Mutations in a minibinder against a DUF1249 domain-containing protein

The target was a DUF1249 domain-containing protein from Gammaproteobacteria.

Target sequence: MSIKPTKPPLSKYHLSTFRQKTSQYGCEDVLPVDFVSLMDMYEDNYMKLRKLIPDLSDIDDCCISDVKAHMSLHLQIKERSKFTTTLMLSYCFEVGVERRMEPNLKIRIYHDAGLAEAMSGKLHHGRLVLDNLPSDALRQRWQLNRFLGKWLKYCLRQKHVFKPGQLSCS

Starting binder sequence: MSYSKRSVIPYEDKERIVEKLEKIESDEEIAKLIAEEVVKKVELYQIDDADMQAAFIVFRFGKLELEDEVLRYLKELQ

Predicted complex (target, then binder):
């Protein structure tokens, strides 16, 4: 079945605001093309998540993918709605006798648009990458979603997958 | 048996690296330090891809913009 993606509302990614910020600072470290590549990354990340979680509507809210000789991958659904699903995705690392969750990304999937966005991640100091209106926030989103793309590709290469009936969030 | 070798950078080493990074103004020197500290202290447990190693370490230190520079230095140190 083919689902035709729809573009997200332009009010979230208004191009005139993006161009205005670039002009205001007069430097090339705020690049207009980054918005287009961000949308491409959202689309690509959606497709990778479809491979990682092929039956998203059928899995339980807490899942672990455990592949021999690799770090466990943990999934937690935070919210399910008609138009979106919000989840957390993270490795669970063992440091001595302690467990650490990293990168602990918050990801929103826009079902009708066929897009997936990393919205935040926890850094070592508990700092989150926050959604902010300035052009620097757009660059931060670009970098975070580039990271998500690389990480999803790597998880898929490790043979991670979440299927219905795989339960254990411990 | 060594359980710590299966983990990402130990917690206490991360804090020491962050303190060093706060004293450096140059992005190039920051990227070099991050790459050198990774090679010296972290086996990058269970991450066997240099691109993913660079991506994960810049995420961990909040320096996502320096990923390409860190990757370049990691490849030079290997």
């Amino acid at each position: 079945m083919s689902i035709k993606p729809t573009k997200p509302p332009l009010s979230k990614y208004h191009l005139s605001t993006f161009r205005q910020k670039t002009s205001q600072y007069g430097c090339e470290d705020v690049l207009p093309v980054d918005f287009v590549s961000l949308m491409d990354m959202y689309e690509d990340n959606y497709m990778k998540l479809r491979k990682l979680i092929p039956d998203l509507s059928d899995i339980d809210d807490c899942c672990i993918s455990d592949v021999k000789a690799h770090m466990s991958l943990h999934l937690q659904i935070k919210e399910r709605s008609k138009f979106t699903t919000t989840l957390m995705l993270s490795y669970c690392f063992e440091v001595g006798v302690e467990r650490r969750m990293e990168p602990n990304l918050k990801i929103r999937i826009y079902h009708d648009a066929g897009l997936a966005e990393a919205m935040s991640g926890k850094l070592h100091h508990g700092r989150l990458v926050l959604d902010n209106l300035p052009s620097d926030a757009l660059r931060q989103r670009w970098q975070l979603n580039r990271f998500l793309g690389k990480w999803l590709k790597y998880c898929l290469r490790q043979k991670h997958v979440f299927k219905p009936g795989q339960l254990s969030c411990s | 048996m060594s359980y710590s070798k299966r983990s990402v950078i130990p917690y206490e080493d991360k804090e020491r690296i962050v303190e060093k990074l706060e004293k450096i103004e140059s992005d190039e020197e920051i990227a070099k330090l991050i790459a050198e500290e990774v090679v010296k202290k972290v086996e990058l447990y269970q991450i066997d891809d240099a691109d993913m190693q660079a991506a994960f370490i810049v995420f961990r230190f909040g320096k996502l913009e320096l990923e390409d520079e860190v990757l370049r230095y990691l490849k030079e140190l290997q």

All structures and changes in binding described here were computed, and none was measured.

1. Once R60F+L64M was introduced, the predicted interaction with the target persisted essentially unaltered. In binder helix 3, R60 had formed a salt bridge with target E102, whereas F60 found no stable partner. In helix 4, M64 rested against target Q143 as the leucine had. The salt bridge therefore appeared dispensable, at least in this combination. The starting design remained the parent.

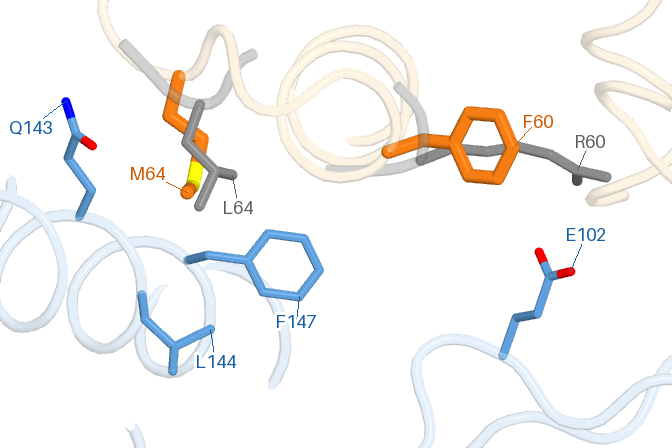
R60F+L64M near target E102, Q143, L144 and F147, with old side chains gray, new ones orange and target residues blue. Here and below, any dashes link polar atoms that lie close in one sampled model; the text goes by what most predictions agree on, which may be fewer bonds.

2. Against the parent, Y11R+R60W+E65Y+D68K lost heavily on predicted affinity and was discarded. The binder docked differently. W60 hydrogen-bonded to target E102, but R11, Y65 and K68 held no lasting contacts. Binder Y11 had lain against target R100, and binder D68 had paired with target R146, so both replacements brought positive charge toward an arginine, a plausible source of the loss.

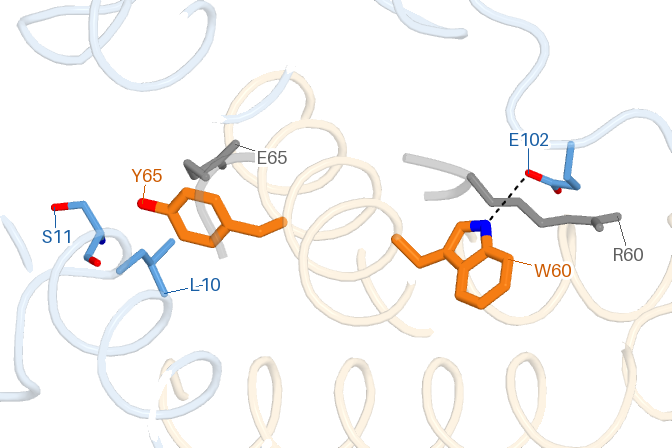
R60W and E65Y with target L10, S11 and E102, the old binder superposed on the new pose.

3. After Y11Q+Q46S+A55F+F56Q, the binder was predicted to bind more loosely, and the parent was kept. In helix 3, F56 had nestled among target Y91, F93, E102, P103, F147 and W151, while Q56 only grazed target M71 and Y91. The larger F55 reached target K150 and W151 as well as F147, but the pose shifted and binder M52 lost target F147 and W151. Binder Q11 moved to target M71, which S46 no longer engaged. New salt bridges elsewhere apparently did not offset placing a polar amide in an aromatic patch.

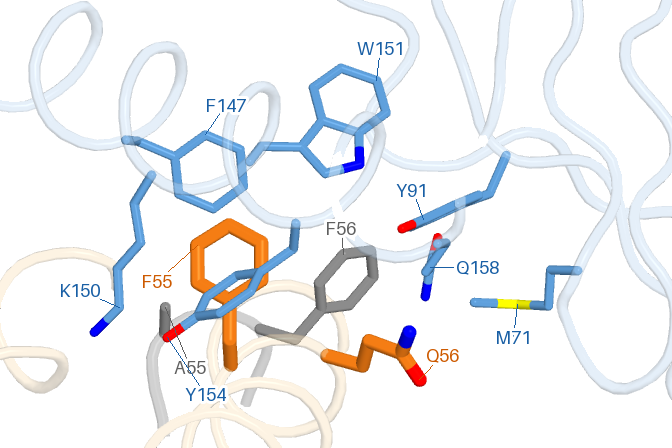
F56Q and A55F with target M71, Y91, F147, K150, W151 and Y154.

4. In complex with the target, I47M+M52D+F56M+L64N was predicted to be strongly affinity-reducing and was dropped. No reliable binding arrangement emerged. In the parent, binder I47 touched target M71 and Y154, M52 lay across target F147, K150, W151 and Y154, and L64 met target Q143. Burying an aspartate among those rings would be costly, although the simultaneous loss of the F56 ring and the other changes prevented assigning a single cause.

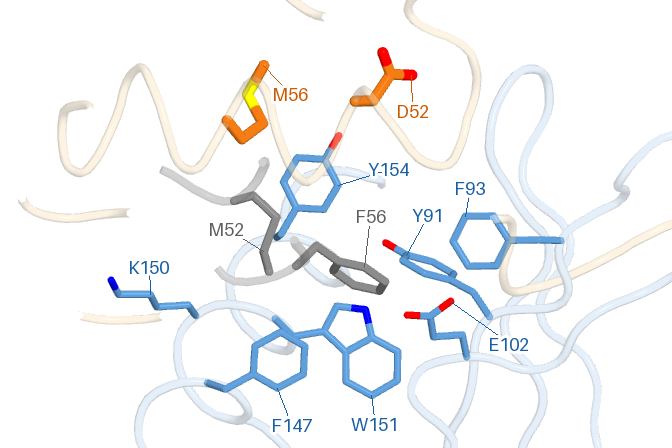
F56M and M52D modelled on the parent's pose, with target Y91, F93, F147, K150, W151 and Y154.

5. With P10T+E67R in place, the predicted interaction weakened sharply, and the mutant was set aside. Its position on the target could not be established. Binder P10, in the N-terminal loop, had made no persistent contact, but E67 in helix 4 had formed a salt bridge with target K150. Charge reversal probably turned attraction into repulsion, though removing the proline may also have loosened the loop.

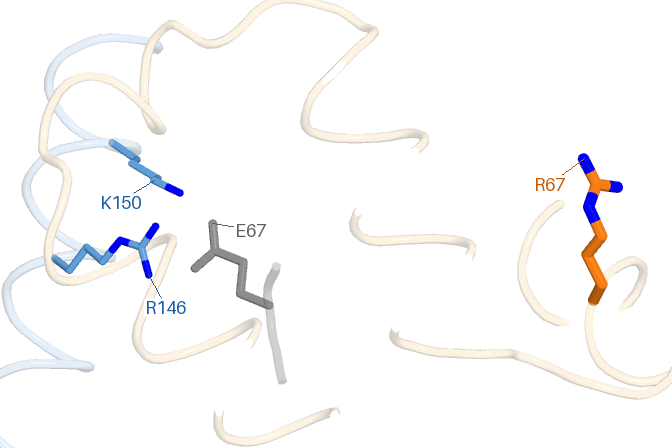
E67R modelled on the parent's pose, with target R146 and K150.

6. Compared with the parent, V8I+F59L+G62A+E65Q lost by a wide margin on predicted affinity and was not retained. It gave no trustworthy complex. Binder V8, G62 and E65 had only brushed the target, whereas F59 in helix 3 occupied a largely nonpolar pocket formed by target P103, L105, G121, L123, L144 and F147. A smaller, nonplanar leucine may have filled it poorly, but this mutation was not tested alone.

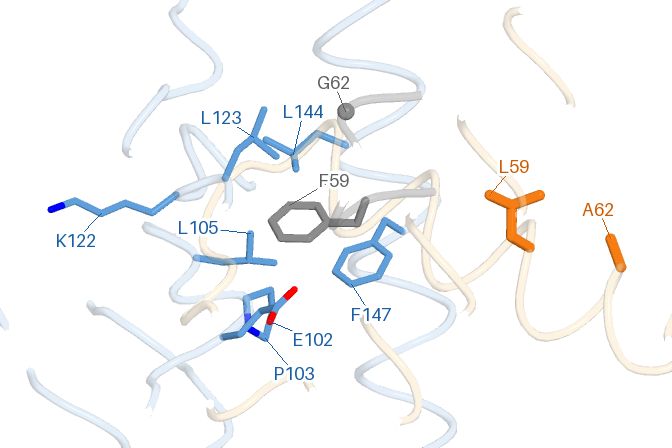
F59L and G62A modelled on the parent's pose, with target P103, L105, L123, L144 and F147.

7. After P10V+E15M, the binder was expected to bind about as before, and the parent stood. Binder position 10 stayed clear of the target with either residue, and M15 in helix 1 gave up only a marginal contact with target H124. This tolerance of proline removal pointed toward E67R as the likelier problem in mutant 5.

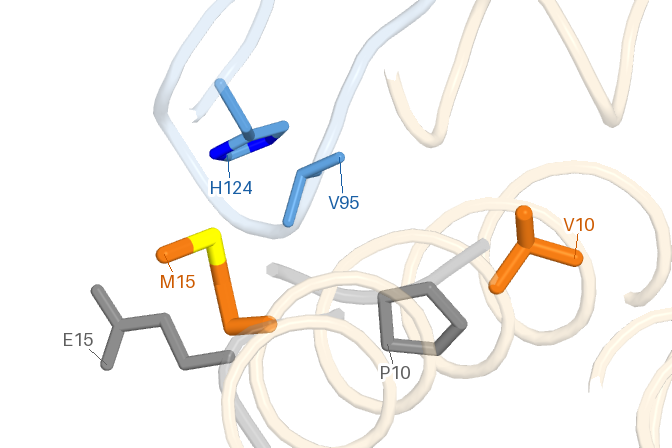
E15M and P10V with target V95 and H124.

8. For the complex, I9V+V39A+D48Y+R60M was a predicted affinity-enhancing change and became the parent. Binder M60 exchanged the salt bridge with target E102 for side-chain packing and added a main-chain hydrogen bond with target H124. In the shifted pose, binder K14 took over the pairing with that glutamate. Binder Y48 kept the backbone hydrogen bond to target Y154 but lost the aspartate's side-chain bond, and binder positions 9 and 39 remained out of contact. A flexible, uncharged residue at 60 may have let helix 3 settle more favorably, although no mutation was isolated.

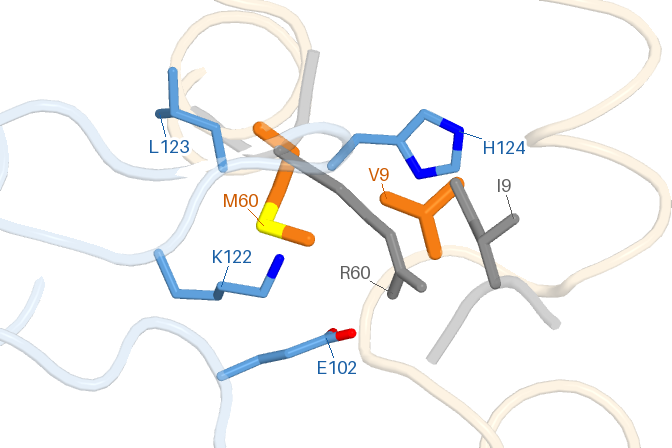
R60M and I9V with target E102, K122, L123 and H124.

9. Once R6S+V9L was introduced, the predicted interaction weakened greatly, so mutant 8 remained the parent. In the N-terminal loop, binder R6 had leaned on target V95, a contact that the short serine did not maintain. Neither valine nor leucine at binder position 9 engaged the target. The pose moved and binder D49 lost its packing against target Y154, suggesting that the loop helped position the rest of the binder.

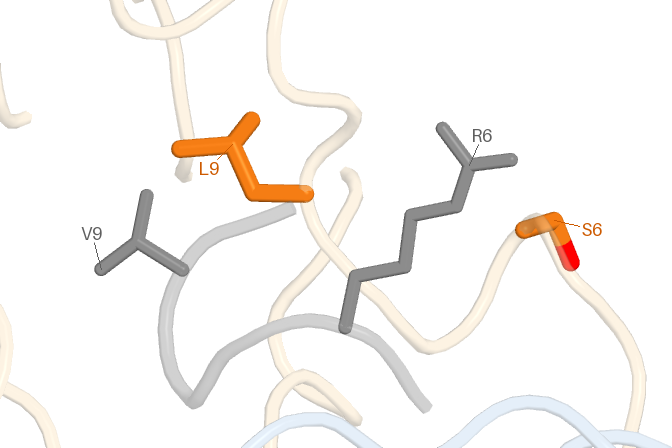
V9L and R6S, with the old binder superposed on the new pose and no target residue near enough to draw.

10. Against the parent, Q46E+A55G+F56M+E65R lost substantially on predicted affinity and was rejected. Binder M56 preserved the phenylalanine's contacts with target Y91, P103, F147 and W151, but G55 scarcely reached target F147, and E46 lost the glutamine's light contacts. Binder R65 remained peripheral. As the pose shifted, binder D51 gained a salt bridge with target K150, while M60 lost its main-chain bond to target H124. Glycine may have both destabilized helix 3 and thinned its packing.

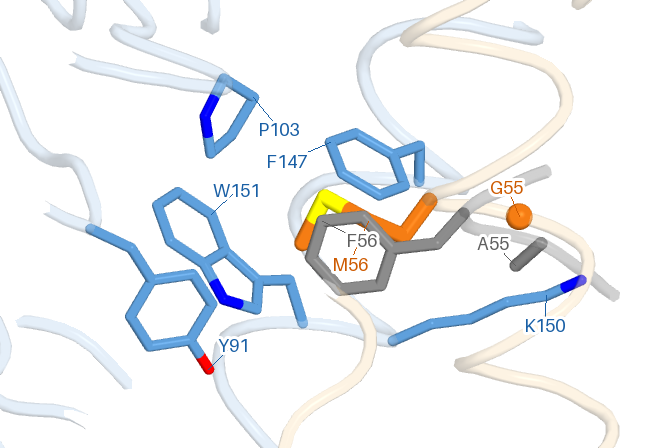
F56M and A55G with target Y91, P103, F147, K150 and W151.

11. After V8Q+D49I, the binder was predicted to bind far more loosely, and the parent was unchanged. No dependable placement was obtained. Binder V8 had sat against target F93, with a backbone hydrogen bond to target E102. Binder D49, in the loop before helix 3, had contacted target Y154 and paired with target R157. Either a polar group beside the ring or the loss of the salt bridge could have been responsible.

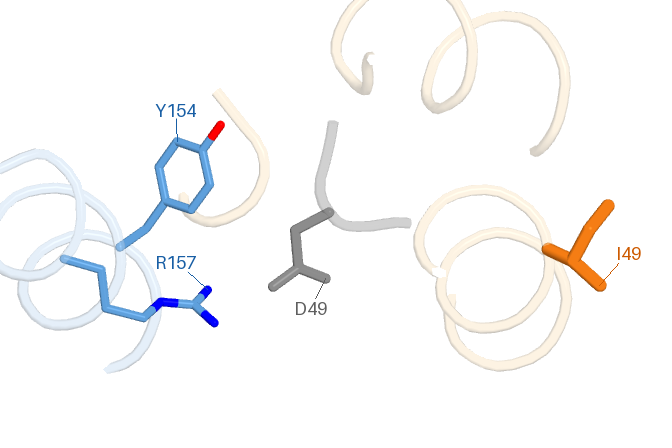
D49I modelled on the parent's pose, with target Y154 and R157.

12. In the modelled complex, F56M+D68E was a strongly affinity-reducing change and was not carried forward. The pose shifted, and binder M56 retained target F147 but lost Y91, P103 and W151. Binder E68, despite keeping its charge, did not reproduce the salt bridge with target R146. Every mutant bearing F56M had fared much worse, consistent with a preference for a rigid ring there, though other mutations always accompanied it.

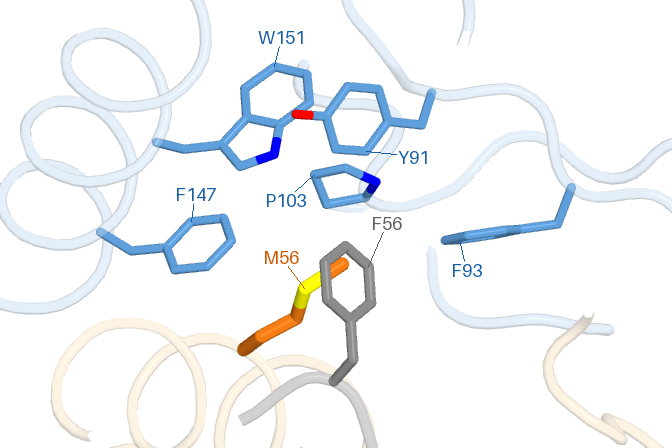
F56M with target Y91, F93, P103, F147 and W151.

13. With K14R+F61Y introduced, the predicted interaction weakened markedly, and the parent was retained. Binder R14 in helix 1 still paired with target E102, but both it and Y61 in helix 3 lost their predecessors' contact with target H124. Binder F56 also separated from target W151 in the altered pose. These conservative substitutions thus seemed to disturb the aromatic center indirectly.

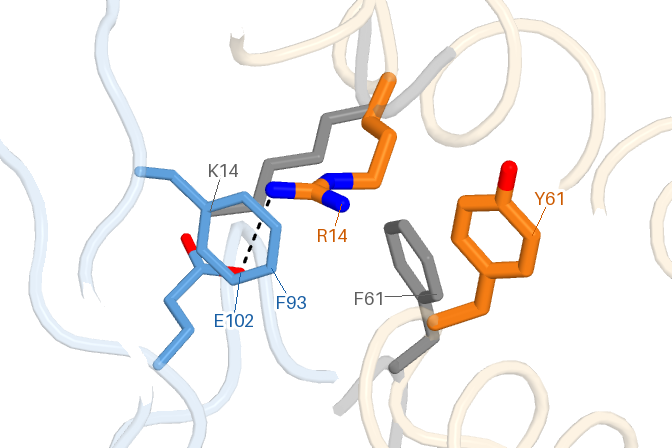
K14R and F61Y with target F93 and E102, the old binder superposed on the new pose.

14. Against the parent, V9L+D51P won on predicted affinity and replaced it. Binder L9 only skimmed target F93, and position 51 had no stable contact before or after. The new contacts arose elsewhere: as the pose shifted, binder S7 met target H70 and hydrogen-bonded to the target's M71 backbone and Y154 side chain. Binder K14 left target H124, and F56 left target P103. Proline is often well accommodated at the start of a helix and may have stiffened this end of helix 3. V9L had also appeared in mutant 9, so its effect, if any, depended on context.

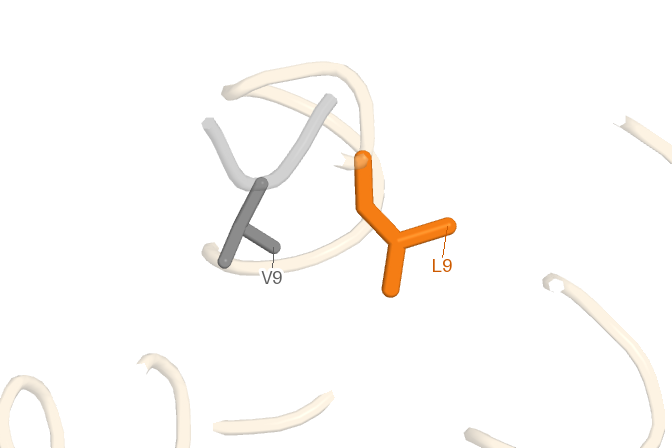
V9L, with the old binder superposed on the new pose and no target residue near enough to draw.

15. After Y3R+E12Q, the binder was expected to bind much more loosely, leaving mutant 14 as the parent. Binder Y3 had lightly touched target E94, and E12 in helix 1 had rested on target V95, but neither replacement stayed in contact. The pose changed and binder S7 lost its recently acquired interactions. Its anchoring apparently depended on the surrounding segment, although the contacts did not reveal how.

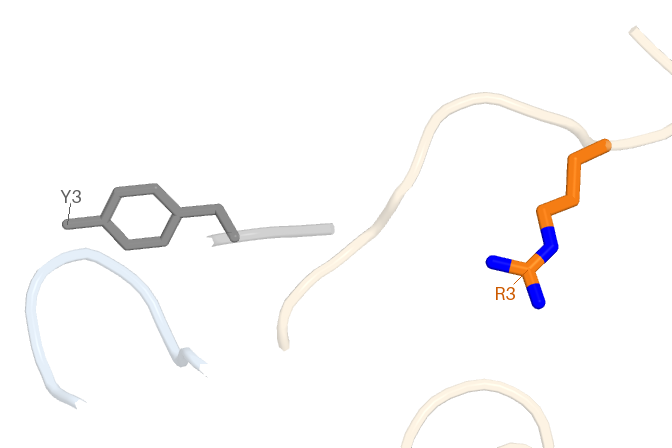
Y3R, with the old binder superposed on the new pose and no target residue near enough to draw.

16. For the complex, S7V+K14W+M52K+F59Y was predicted to be severely affinity-reducing and was abandoned. The binder could not be placed with any certainty. V7 lacked the hydroxyl that had bonded to the target's M71 backbone, and W14 added bulk near target F93. Binder K52 would bring positive charge to target K150 and its aromatic neighbors, while Y59 would add a hydroxyl to a mostly nonpolar pocket. Any of these could have contributed.

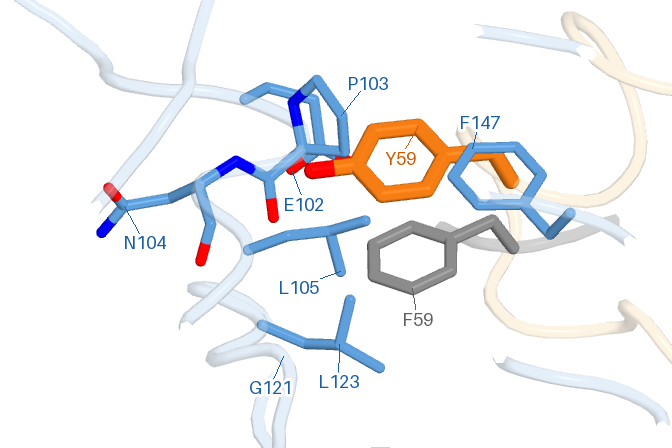
F59Y modelled on the parent's pose, with target P103, L105, G121, L123 and F147.

17. Once D13E+L71K was introduced, the predicted interaction remained about the same, and the parent was kept. Binder position 13 made no lasting contact with either residue. In helix 4, K71 gained a salt bridge with target D29 but sat close to the like-charged target K150, which leucine had merely brushed. Binder E67 also lost its pairing with target R146, so the electrostatic gains and losses may have cancelled.

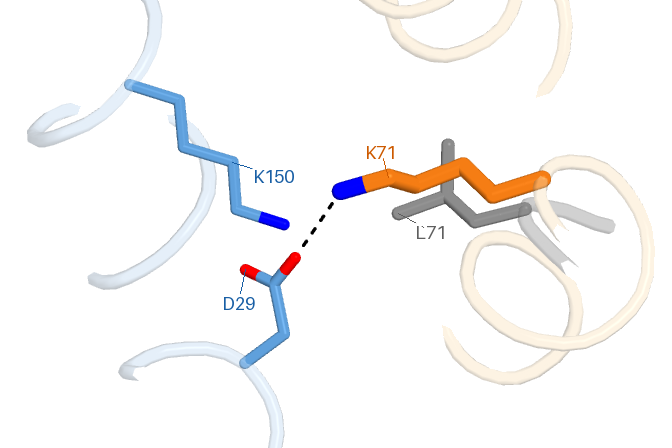
L71K with target D29 and K150.

The best design was mutant 14, which differed from the start by I9L+V39A+D48Y+D51P+R60M. It was predicted to bind far better than the starting design, with a confidently modelled interface.

Final binder sequence: MSYSKRSVLPYEDKERIVEKLEKIESDEEIAKLIAEEVAKKVELYQIYDAPMQAAFIVFMFGKLELEDEVLRYLKELQ

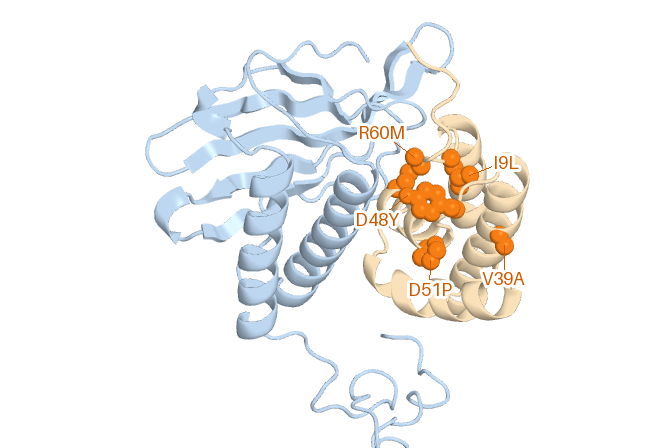
The whole final complex, with the target pale blue, the binder pale orange and side chains that differ from the start shown as orange spheres.

Although mutations were always tested in groups, the predictions favored a nonpolar face on binder helix 3. Methionine at 52 and phenylalanine at 56 covered the aromatic patch around target F147, W151 and Y154, with the small A55 between them and F59 in the pocket lined by target L105, L123 and L144. Binder L64 extended this face, and M60 showed that target E102 needed no positive partner at that position.

Around this center, the predictions favored acidic residues facing the target's basic ones: binder D49 with target R157, E67 with target R146 and K150, and D68 with target R146. Near the binder's N-terminus, they favored a hydrogen-bonding serine at 7, a nonpolar V8 against target M71, Y91 and F93, and an aromatic Y11 over target F93, V95 and R100. Proline at the start of helix 3 accompanied a predicted gain without contacting the target. The changes to avoid, on this evidence, were charged or polar groups at binder positions 52, 56 and 59, loss of the rings at 56 and 59, positive charge at 67 or 68, and disruption of the N-terminal anchor.